# Fitting an antibody to a surface of loops and long side chains

How does a binder grip a surface where some residues have almost no side chain and others have long, flexible, charged ones? Glycine and alanine offer little beyond backbone, while arginine and lysine offer polar tips on greasy stems. Our site combines both, in the helices and loops of an excisionase family DNA-binding protein from Actinomycetota.

The target sequence: MPAELVGALKTIVEHLRAGHGVSVASLQAELTTVEAAELLNVSRPHLIKLVDGGALPFRMVGTHRRLRLVDVLAYRDRQDAAAREALDELTRQAEDLGLYD

The starting binder, an antibody Fv: VH: EVQLQESGPSLVKPSQTLSLTCSVTGDSVTNGVWSWIRKFPGNKLEYMGYIDLSGITAYHPSLKSRISITRDTSKNQYYLQLNSVTTEDTATYYCASGGLKVWGAGTTVTVSS VL: DIVLTQSPATLSVTPGDSVSLSCRASQSVDGFLHWYQQKSHESPRLLIKYATERASGIPSRFSGSGSGTDFTLSINSVETEDFGMYFCQQTYDLPFTFGGGTKLEIK

Predicted complex (target, then binder):
């Protein structure tokens, strides 16, 4: 089984275990701002600021913003990496201060 | 109302590090996308990069080996650091909100011996 | 990098004239094209976002049109405070880039 499929299956199972719905779509699929915010686990106003600030690609369809799923997933990966780096730095600072004796 | 103001040295010697501060009032530095832009002599504008709500940065490819954008939530400021400057880095530097709706007044930095 | 070519480089007009400023992209930027004004000794000011949407507080004599690669900023009945530099910017792809500018000056 390709590694890409294993990752997708794990994500689907985790969503179903949390009681969330799952939708499977092509990498060309587009999301609304509400859907993108849910996927990133942020508020819709937070998502709008990312989009309007140029941090997250989007296009307009009439008055509605649409985001490509691939772009939202790429942002989520960076968001997760940034959170891990922040946690590692806090742990290092605590060790430097001797708090883990 | 969001307001932005740049501060830092007006003269930097070649090979040194240029460090600028943008002070943000009217909003939290964690509640927006915050950019640095510079204008060269001759009216050429360059978008240098941003730091977003999650602390994620993106930089112009020609600068990414020497640029750093950071923020300090306790001071409500964000910063530009540009290493190893040359006379070609002489420009007016602006901080701006995401979407470039609100700009600082700009600070002119000359790189010269 | 996406290159934005603005023309003309300089546009000399009399107050009251209507003018159009051009911005052409080297590849499609969809509607991710923005217009800025910069007067002498001032910071840039956002005029038009997303090709056609006037920013808050911008007079209705400013309008934007176009999509893809060809964009136009129109100023209907130029006023004396409109003289200065005009820049386009794309935010379709990194690095975000600006055009070289059009100087609008009094004839």
């Amino acid at each position: 089984m390709p590694a890409e499929l294993v990752g997708a299956l794990k994500t689907i199972v985790e969503h179903l275990r949390a009681g969330h719905g799952v939708s499977v779509a092509s990498l060309q699929a587009e999301l609304t701002t509400v859907e993108a915010a849910e996927l990133l686990n942020v508020s819709r106003p937070h998502l709008i600021k990312l989009v309007d600030g140029g941090a997250l690609p989007f296009r307009m369809v009439g008055t509605h913003r649409r985001l490509r799923l691939v772009d939202v997933l790429a942002y989520r990966d960076r968001q997760d990496a940034a959170a891990r780096e922040a946690l590692d730095e806090l742990t290092r600072q605590a060790e430097d201060l001797g708090l883990y004796d | 109302e969001v307001q932005l103001q740049e501060s830092g040295p007006s003269l930097v010697k070649p090979s040194q590090t240029l460090s600028l501060t943008c002070s943000v009032t009217g909003d939290s530095v964690t509640n927006g996308v915050w950019s640095w832009i510079r204008k060269f002599p001759g009216n050429k504008l360059e978008y240098m990069g941003y730091i977003d709500l999650s602390g994620i940065t993106a930089y112009h490819p020609s600068l990414k080996s020497r640029i750093s954008i950071t923020r300090d939530t306790s001071k409500n400021q964000y910063y530009l650091q540009l290493n190893s400057v040359t006379t070609e880095d002489t420009a007016t530097y602006y901080c701006a909100s995401g979407g470039l709706k609100v700009w600082g007044a700009g600070t002119t930095v000359t790189v010269s011996s | 990098d996406i290159v934005l070519t603005q023309s003309p480089a300089t546009l000399s007009v009399t107050p009251g004239d209507s003018v159009s400023l051009s911005c052409r992209a080297s590849q499609s930027v969809d509607g991710f094209l923005h217009w800025y004004q910069q007067k002498s000794h001032e910071s840039p000011r956002l005029l038009i976002k997303y090709a056609t949407e006037r920013a808050s507080g911008i007079p209705s004599r400013f309008s934007g049109s176009g999509s893809g690669t060809d964009f136009t900023l129109s100023i209907n009945s130029v006023e004396t405070e409109d003289f200065g530099m005009y820049f386009c910017q794309q935010t379709y792809d990194l690095p975000f880039t600006f055009g070289g500018g059009t100087k609008l000056e009094i004839k």

Residues are numbered sequentially along each chain, not by an antibody scheme. Nothing here comes from an assay: every structure and every effect on binding is a model's prediction.

At the start, heavy CDR2 lies against the target's His46, Lys49, Leu50, Ala55, Tyr75, Arg78 and Gln79, and the light chain meets target Gly54, Phe58 and Arg59. Each mutant is built from, and compared with, the best design so far, which we call the parent.

## 1. Heavy 58 and 99

Suppose we can afford only mutants that improve binding. Does heavy Ala58 to Phe with heavy Gly99 to Asn qualify? It does: predicted binding rises sharply, and this becomes the parent.

Heavy Ala58 has no lasting contact, whereas Phe rests against target Arg78, as aromatic rings often do with arginine. In CDR3, heavy Gly99 only grazes target Asp52 and Gly53. Asn hydrogen-bonds to the backbone of target Asp52 and sits against target Gly53, with a further bond between their backbones. Heavy Tyr50 also gains hydrogen bonds to target Arg78 and the Ala55 backbone, and heavy Val33 reaches that alanine, while heavy Ser54 loses its bond to target Tyr75. We cannot divide the credit between the two mutations.

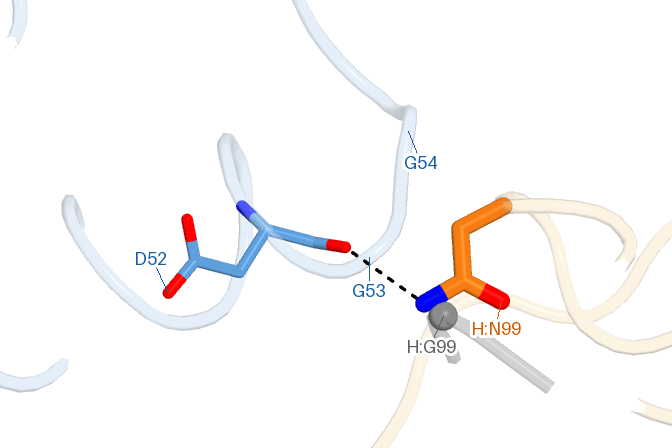
Heavy Gly99 to Asn beside target Asp52, Gly53 and Gly54, with the old side chain gray, the new one orange and target residues blue. In every panel, a dashed line is a polar contact in that particular model; some don't hold up in repeat predictions, and the text doesn't count them.

## 2. Heavy 31, 58 and 98

Would heavy Asn31 to Ile, Phe58 to Leu and Gly98 to Ser bind more weakly than the parent, or more strongly? More weakly, the prediction says, so the parent stays.

Heavy 31 gives up only a faint touch on target Lys49, and Leu still reaches target Arg78. Ser at heavy 98 presses on target Gly53, which the glycine merely brushed, but heavy Asn99 loses its own packing there. Perhaps the serine crowds its neighbour, or leucine covers arginine less well than a flat ring.

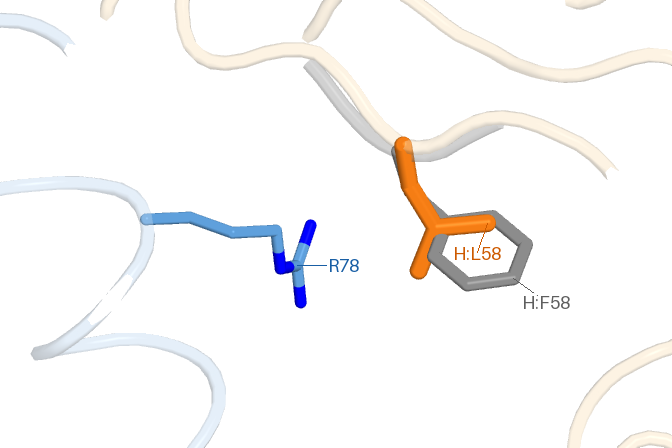
Heavy Phe58 to Leu beside target Arg78.

## 3. Heavy 50 and 53, light 92

Is binding impaired by heavy Tyr50 to His, heavy Leu53 to Lys and light Tyr92 to Ile? Yes, severely in the prediction, and we keep none of them.

The mutant has no reliable placement, so we reason from the parent. Heavy Tyr50 bridges target Ala55 and Arg78, a span the shorter histidine may miss. Heavy Leu53 lies against target His46, Lys49 and Leu50, where lysine would bring like charges together. Light Tyr92 packs and hydrogen-bonds with target Arg68. Any of the three could be responsible.

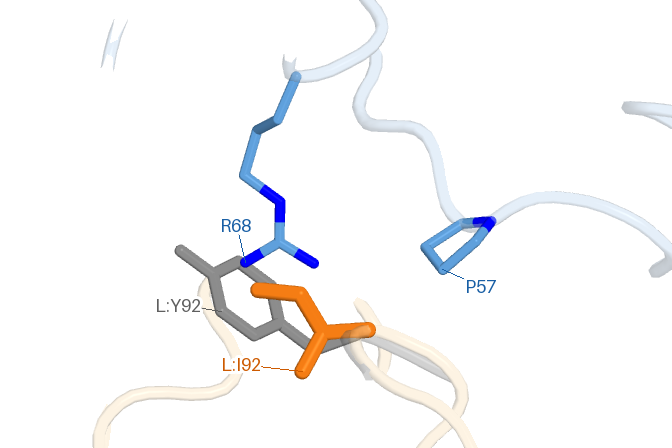
Light Tyr92 to Ile near target Pro57 and Arg68, with the mutant laid onto the parent's pose.

## 4. Heavy 53 and 98

With heavy Leu53 to Asp and Gly98 to Val, does the binder become less sticky? Yes, far less by prediction, and the parent stands.

Again no dependable pose emerges. Aspartate might seem a partner for target Lys49, but it removes the nonpolar surface that leucine lays against that residue, His46 and Leu50. Valine meanwhile adds a branched side chain where heavy Gly98 skims target Gly53 and Gly54, and there may be no room.

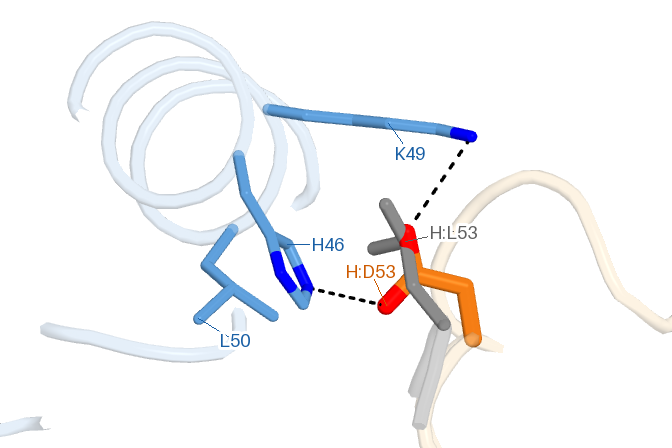
Heavy Leu53 to Asp near target His46, Lys49 and Leu50.

## 5. Heavy 50 and 56

How does heavy Tyr50 to Asp with Ile56 to Asn compare with the parent in affinity? It is predicted to fall far short, and is set aside.

The model cannot place it with confidence. Aspartate could in principle pair with target Arg78, but probably lacks the reach of heavy Tyr50. Heavy Ile56 nestles among target Tyr75, Arg78 and Gln79. Those residues have polar ends, yet their ring and stems plausibly suit a hydrocarbon better than an amide.

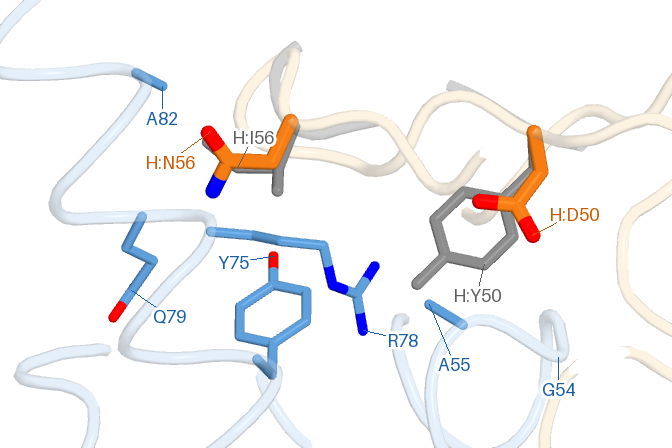
Heavy Tyr50 to Asp and Ile56 to Asn, laid onto the parent's pose near target Ala55, Tyr75, Arg78 and Gln79.

## 6. Heavy 52 and light 94

Is binding worse or better with heavy Asp52 to Pro and light Leu94 to Phe? Much worse, as computed, so neither is kept.

In the parent, heavy Asp52 touches target Leu50 and hydrogen-bonds to target Tyr75. Proline's side chain cannot make that bond, and its ring may distort CDR2. Light Leu94 only brushes target Ala55 and Arg78. With no trustworthy pose, we cannot see whether the larger Phe fits.

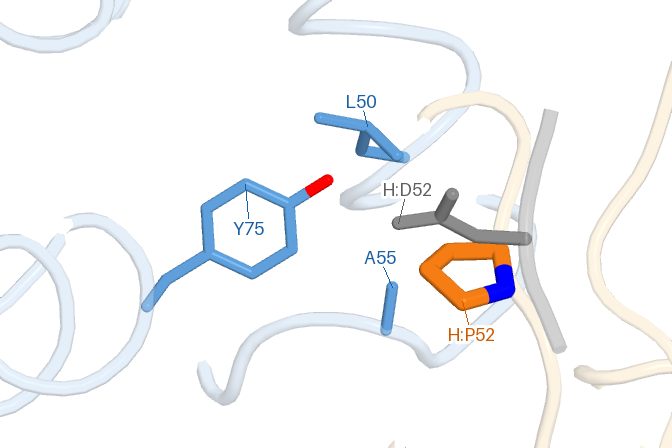
Heavy Asp52 to Pro, laid onto the parent's pose near target Leu50, Ala55 and Tyr75.

## 7. Heavy 31, light 32 and 91

If only gains earn a place, do heavy Asn31 to Asp, light Phe32 to Ala and light Thr91 to Ser earn one? They do: predicted binding goes up, and all three enter the new parent.

The contacts do not explain why. Light 32 loses its packing against target Phe58 and Arg59, light 91 still just grazes target Pro57, and heavy 31 loses its faint touch on target Lys49. The new aspartate might attract that lysine from a distance, but this is a guess. We can say that the light Phe32 contact is dispensable in this combination.

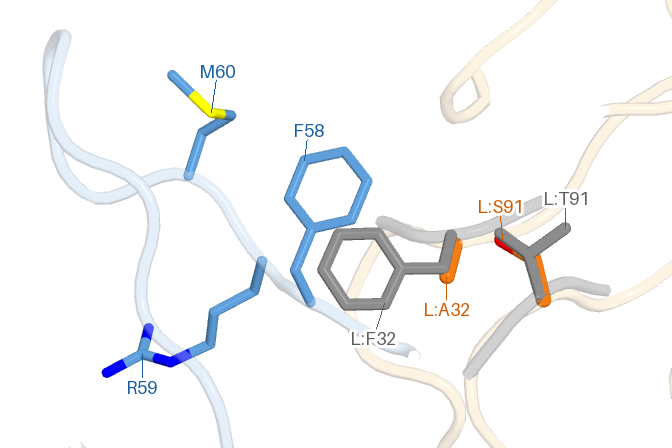
Light Phe32 to Ala and Thr91 to Ser near target Phe58, Arg59 and Met60.

## 8. Heavy 99 and 101, light 91

Should we expect weaker or stronger binding from heavy Asn99 to Gly, heavy Lys101 to Tyr and light Ser91 to Asn? Far weaker, the model says, and the parent remains.

Heavy 101 has no stable contact as either residue, and light 91 stays at the fringe of target Pro57. The visible change is at heavy 99, where glycine gives up the hydrogen bonds to the backbone of target Asp52 and Gly53. That is the likeliest cause, mirroring the first mutant, though it is not isolated.

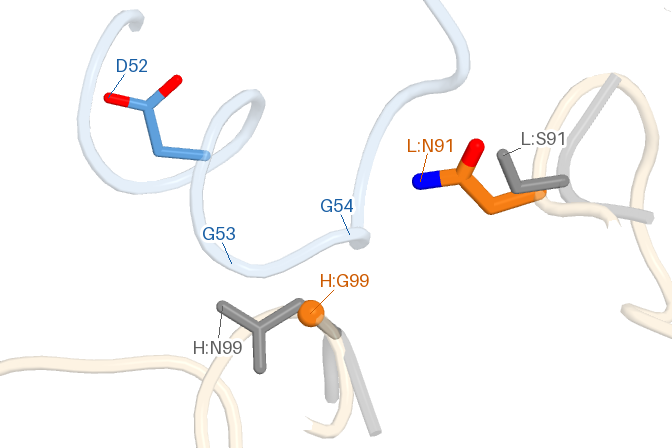
Heavy Asn99 to Gly and light Ser91 to Asn, shown with target Asp52, Gly53 and Gly54.

## 9. Heavy 54 and light 52

Do heavy Ser54 to Phe and light Thr52 to Ser impair binding? No, predicted binding is preserved, but without a gain the parent stays.

In this parent, heavy Ser54 hydrogen-bonds to target His46. Phe exchanges that bond for nonpolar contact with target Val42, His46 and Leu50, apparently an even trade. Light 52 holds no contact before or after.

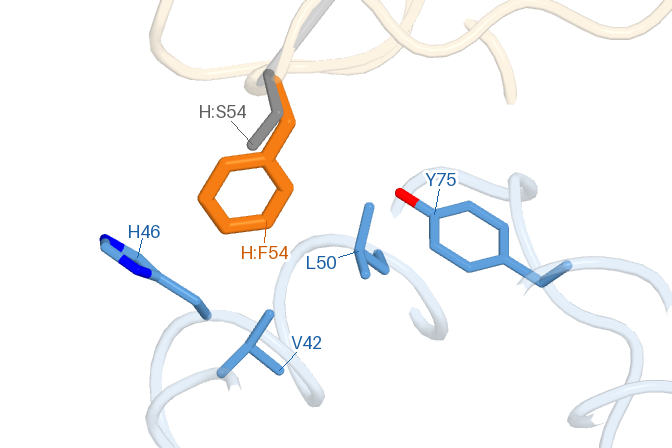
Heavy Ser54 to Phe among target Val42, His46, Leu50 and Tyr75.

## 10. Heavy 54, light 29 and 31

Does the binder lose stickiness with heavy Ser54 to Phe, light Val29 to Ile and light Gly31 to Lys? No, it is modelled as about equally sticky, and the parent is unchanged.

The ring again replaces the bond to target His46 with packing. Neither light CDR1 position engages the target, even with lysine's length and charge.

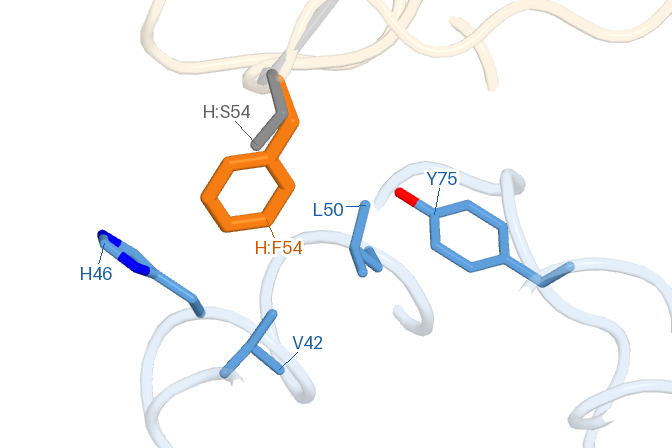
Heavy Ser54 to Phe beside target Val42, His46, Leu50 and Tyr75.

## 11. Heavy 52 and 98, light 94

Where do heavy Asp52 to Ser, heavy Gly98 to Lys and light Leu94 to Ser leave affinity? Far below the parent's, by prediction, so all are dropped.

No convincing pose is found. Serine may be too short to replace heavy Asp52 against target Leu50 and Tyr75. Lysine adds bulk beside the target's glycine pair, and serine at light 94 removes the leucine that now rests on target Pro57. Each is a plausible cost.

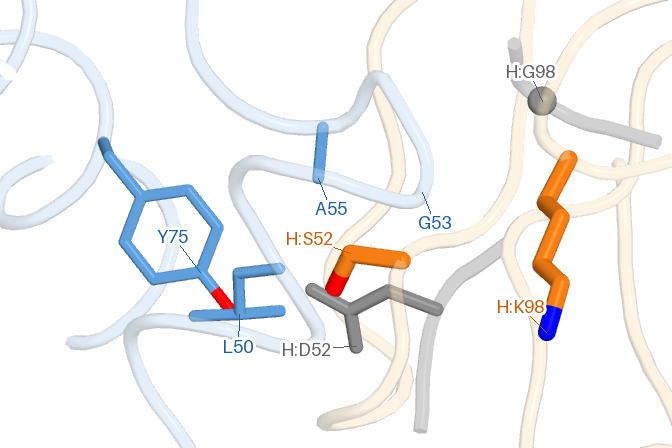
Heavy Asp52 to Ser and Gly98 to Lys, laid onto the parent's pose near target Leu50, Gly53, Ala55 and Tyr75.

## 12. Heavy 57, 98 and 99

Is binding worse or better with heavy Thr57 to Glu, Gly98 to Leu and Asn99 to Phe? Much worse in the model, and we stay with the parent.

This complex is also uncertain. Heavy Thr57 bonds to target Arg78 through its backbone, which glutamate could in principle do too. Suspicion falls more on CDR3, where two large hydrophobic groups face the target's backbone around Gly53 and the hydrogen-bonding amide of heavy Asn99 is gone.

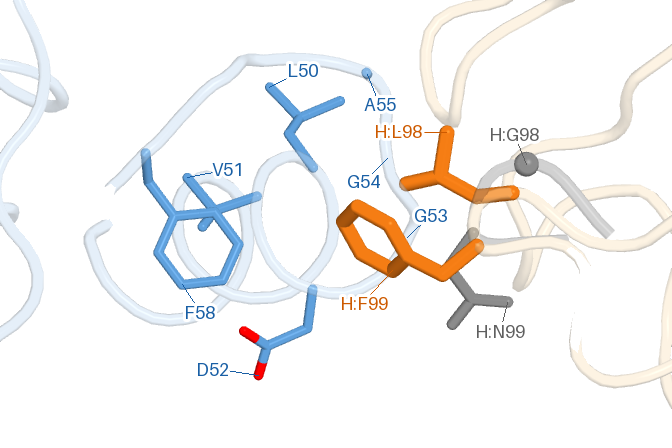
Heavy Asn99 to Phe and Gly98 to Leu, laid onto the parent's pose near target Asp52, Gly53, Gly54 and Ala55.

## 13. Heavy 54 and light 29

With a budget for improvements alone, does heavy Ser54 to Phe with light Val29 to Ile qualify? It doesn't: predicted binding is flat, and the parent holds.

Phe once more covers target Val42, His46 and Leu50, and light 29 remains out of contact. This is mutant 10 without light Gly31 to Lys, so that lysine appears to matter little. The ring's added contact has not brought a predicted gain in any of these combinations.

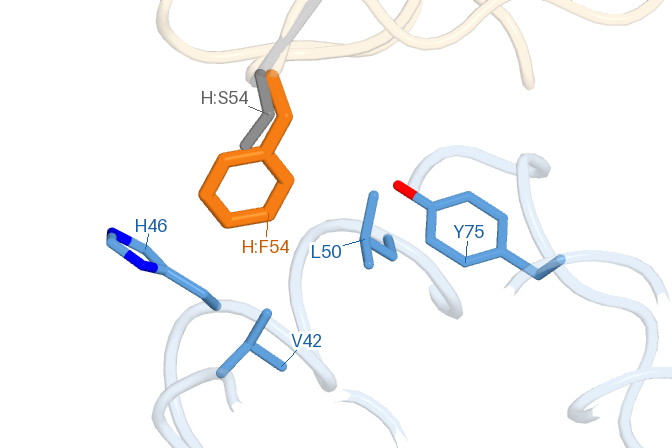
Heavy Ser54 to Phe with target Val42, His46, Leu50 and Tyr75.

## 14. Heavy 53 and 99

Would heavy Leu53 to Gly with Asn99 to Thr bind more weakly or more strongly? More weakly, we expect from the model, so both are discarded.

Glycine abandons the leucine's contact with target His46 and Lys49. Threonine keeps the packing and backbone bond with target Gly53 but misses the bond to target Asp52. Either loss could account for the decline.

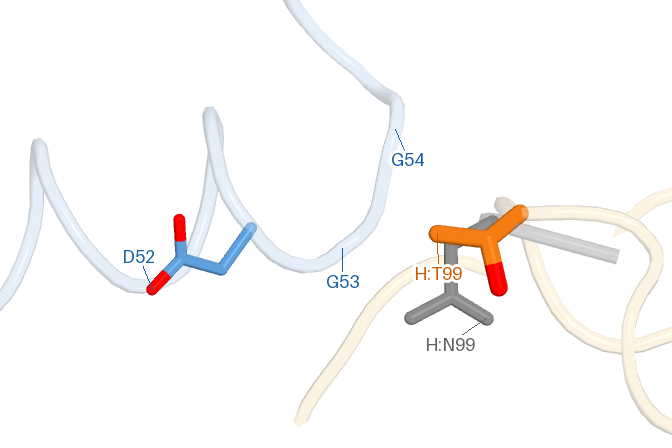
Heavy Asn99 to Thr beside target Asp52, Gly53 and Gly54.

## 15. Light 92 and 94

Is binding harmed by light Tyr92 to Phe and Leu94 to Ile? No, it is predicted to hold level, and the parent carries on.

Phe loses the tyrosine's side-chain hydrogen bond to target Arg68 but retains the packing and the backbone bond. Ile meets target Pro57 as Leu does. The hydroxyl therefore seems expendable as long as the ring remains.

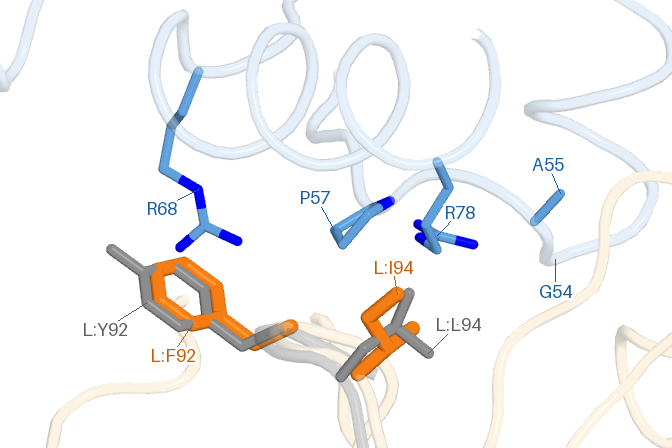
Light Tyr92 to Phe and Leu94 to Ile near target Pro57 and Arg68.

## 16. Heavy 56 and 99

Do heavy Ile56 to Thr and Asn99 to Ser make the binder less sticky? Yes, the model finds it less sticky, and neither is adopted.

Threonine still touches target Tyr75, Arg78 and Gln79, though with less hydrocarbon. Serine keeps only the backbone bond to target Gly53, losing the packing there and the bond to target Asp52. Two other hydrogen bonds vanish, from heavy Ser54 to target His46 and from heavy Thr57 to target Arg78, suggesting that CDR2 sits less snugly.

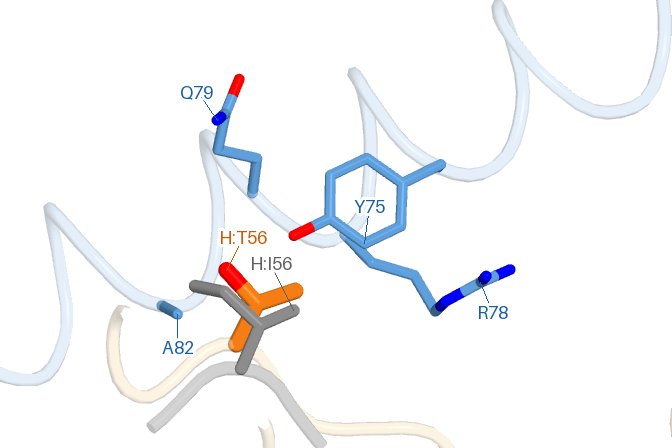
Heavy Ile56 to Thr among target Tyr75, Arg78, Gln79 and Ala82.

## What does this target want?

The best design is mutant 7, with a confidently modelled interface and predicted binding far better than at the start. It carries heavy Asn31 to Asp, Ala58 to Phe and Gly99 to Asn, plus light Phe32 to Ala and Thr91 to Ser.

Its sequence: VH: EVQLQESGPSLVKPSQTLSLTCSVTGDSVTDGVWSWIRKFPGNKLEYMGYIDLSGITFYHPSLKSRISITRDTSKNQYYLQLNSVTTEDTATYYCASGNLKVWGAGTTVTVSS VL: DIVLTQSPATLSVTPGDSVSLSCRASQSVDGALHWYQQKSHESPRLLIKYATERASGIPSRFSGSGSGTDFTLSINSVETEDFGMYFCQQSYDLPFTFGGGTKLEIK

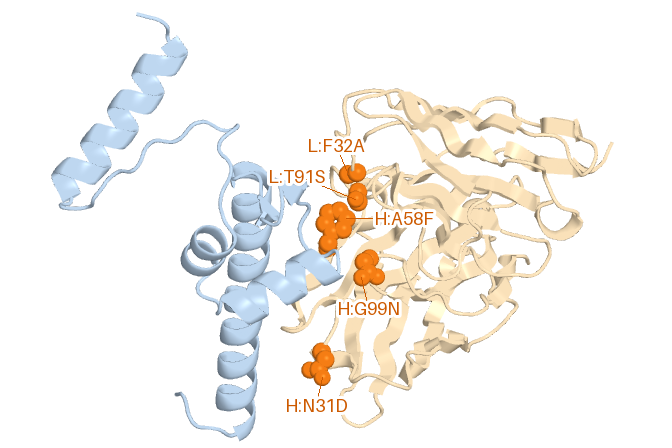
The final complex, with the target pale blue, the binder pale orange and the side chains that differ from the start as orange spheres.

Since the mutations come in groups, our preferences for single positions are inferences. At the target's exposed backbone around Asp52 and Gly53, the predictions favor a compact hydrogen-bonding amide, heavy Asn99, next to heavy Gly98. Every mutant that replaces either fares worse. Heavy Val33 and light Phe96 supply nonpolar cover for target Gly53, Gly54 and Ala55.

Along the helices, the predictions favor hydrocarbon against rings and stems, with well-placed hydrogen bonds. Heavy Tyr50, Ile56 and Phe58 surround target Arg78, helped by the backbone of heavy Thr57. Heavy Asp52 bonds to target Tyr75, and heavy Leu53 lies against target His46 and Lys49. Heavy 54 accepts Ser or Phe.

In the light chain, they favor an aromatic at 92 against target Arg68 and Leu or Ile at 94 against target Pro57. Light Asp93 forms a salt bridge with target Arg68, although it also lies near the like charge of target Asp71. A large ring at light 32 is not required.

The predictions argue against adding bulk at heavy 98, shortening heavy Tyr50, removing the carboxylate of heavy Asp52, and trading heavy Leu53 or Ile56 for charged, polar or tiny residues, however inviting the target's nearby charges look.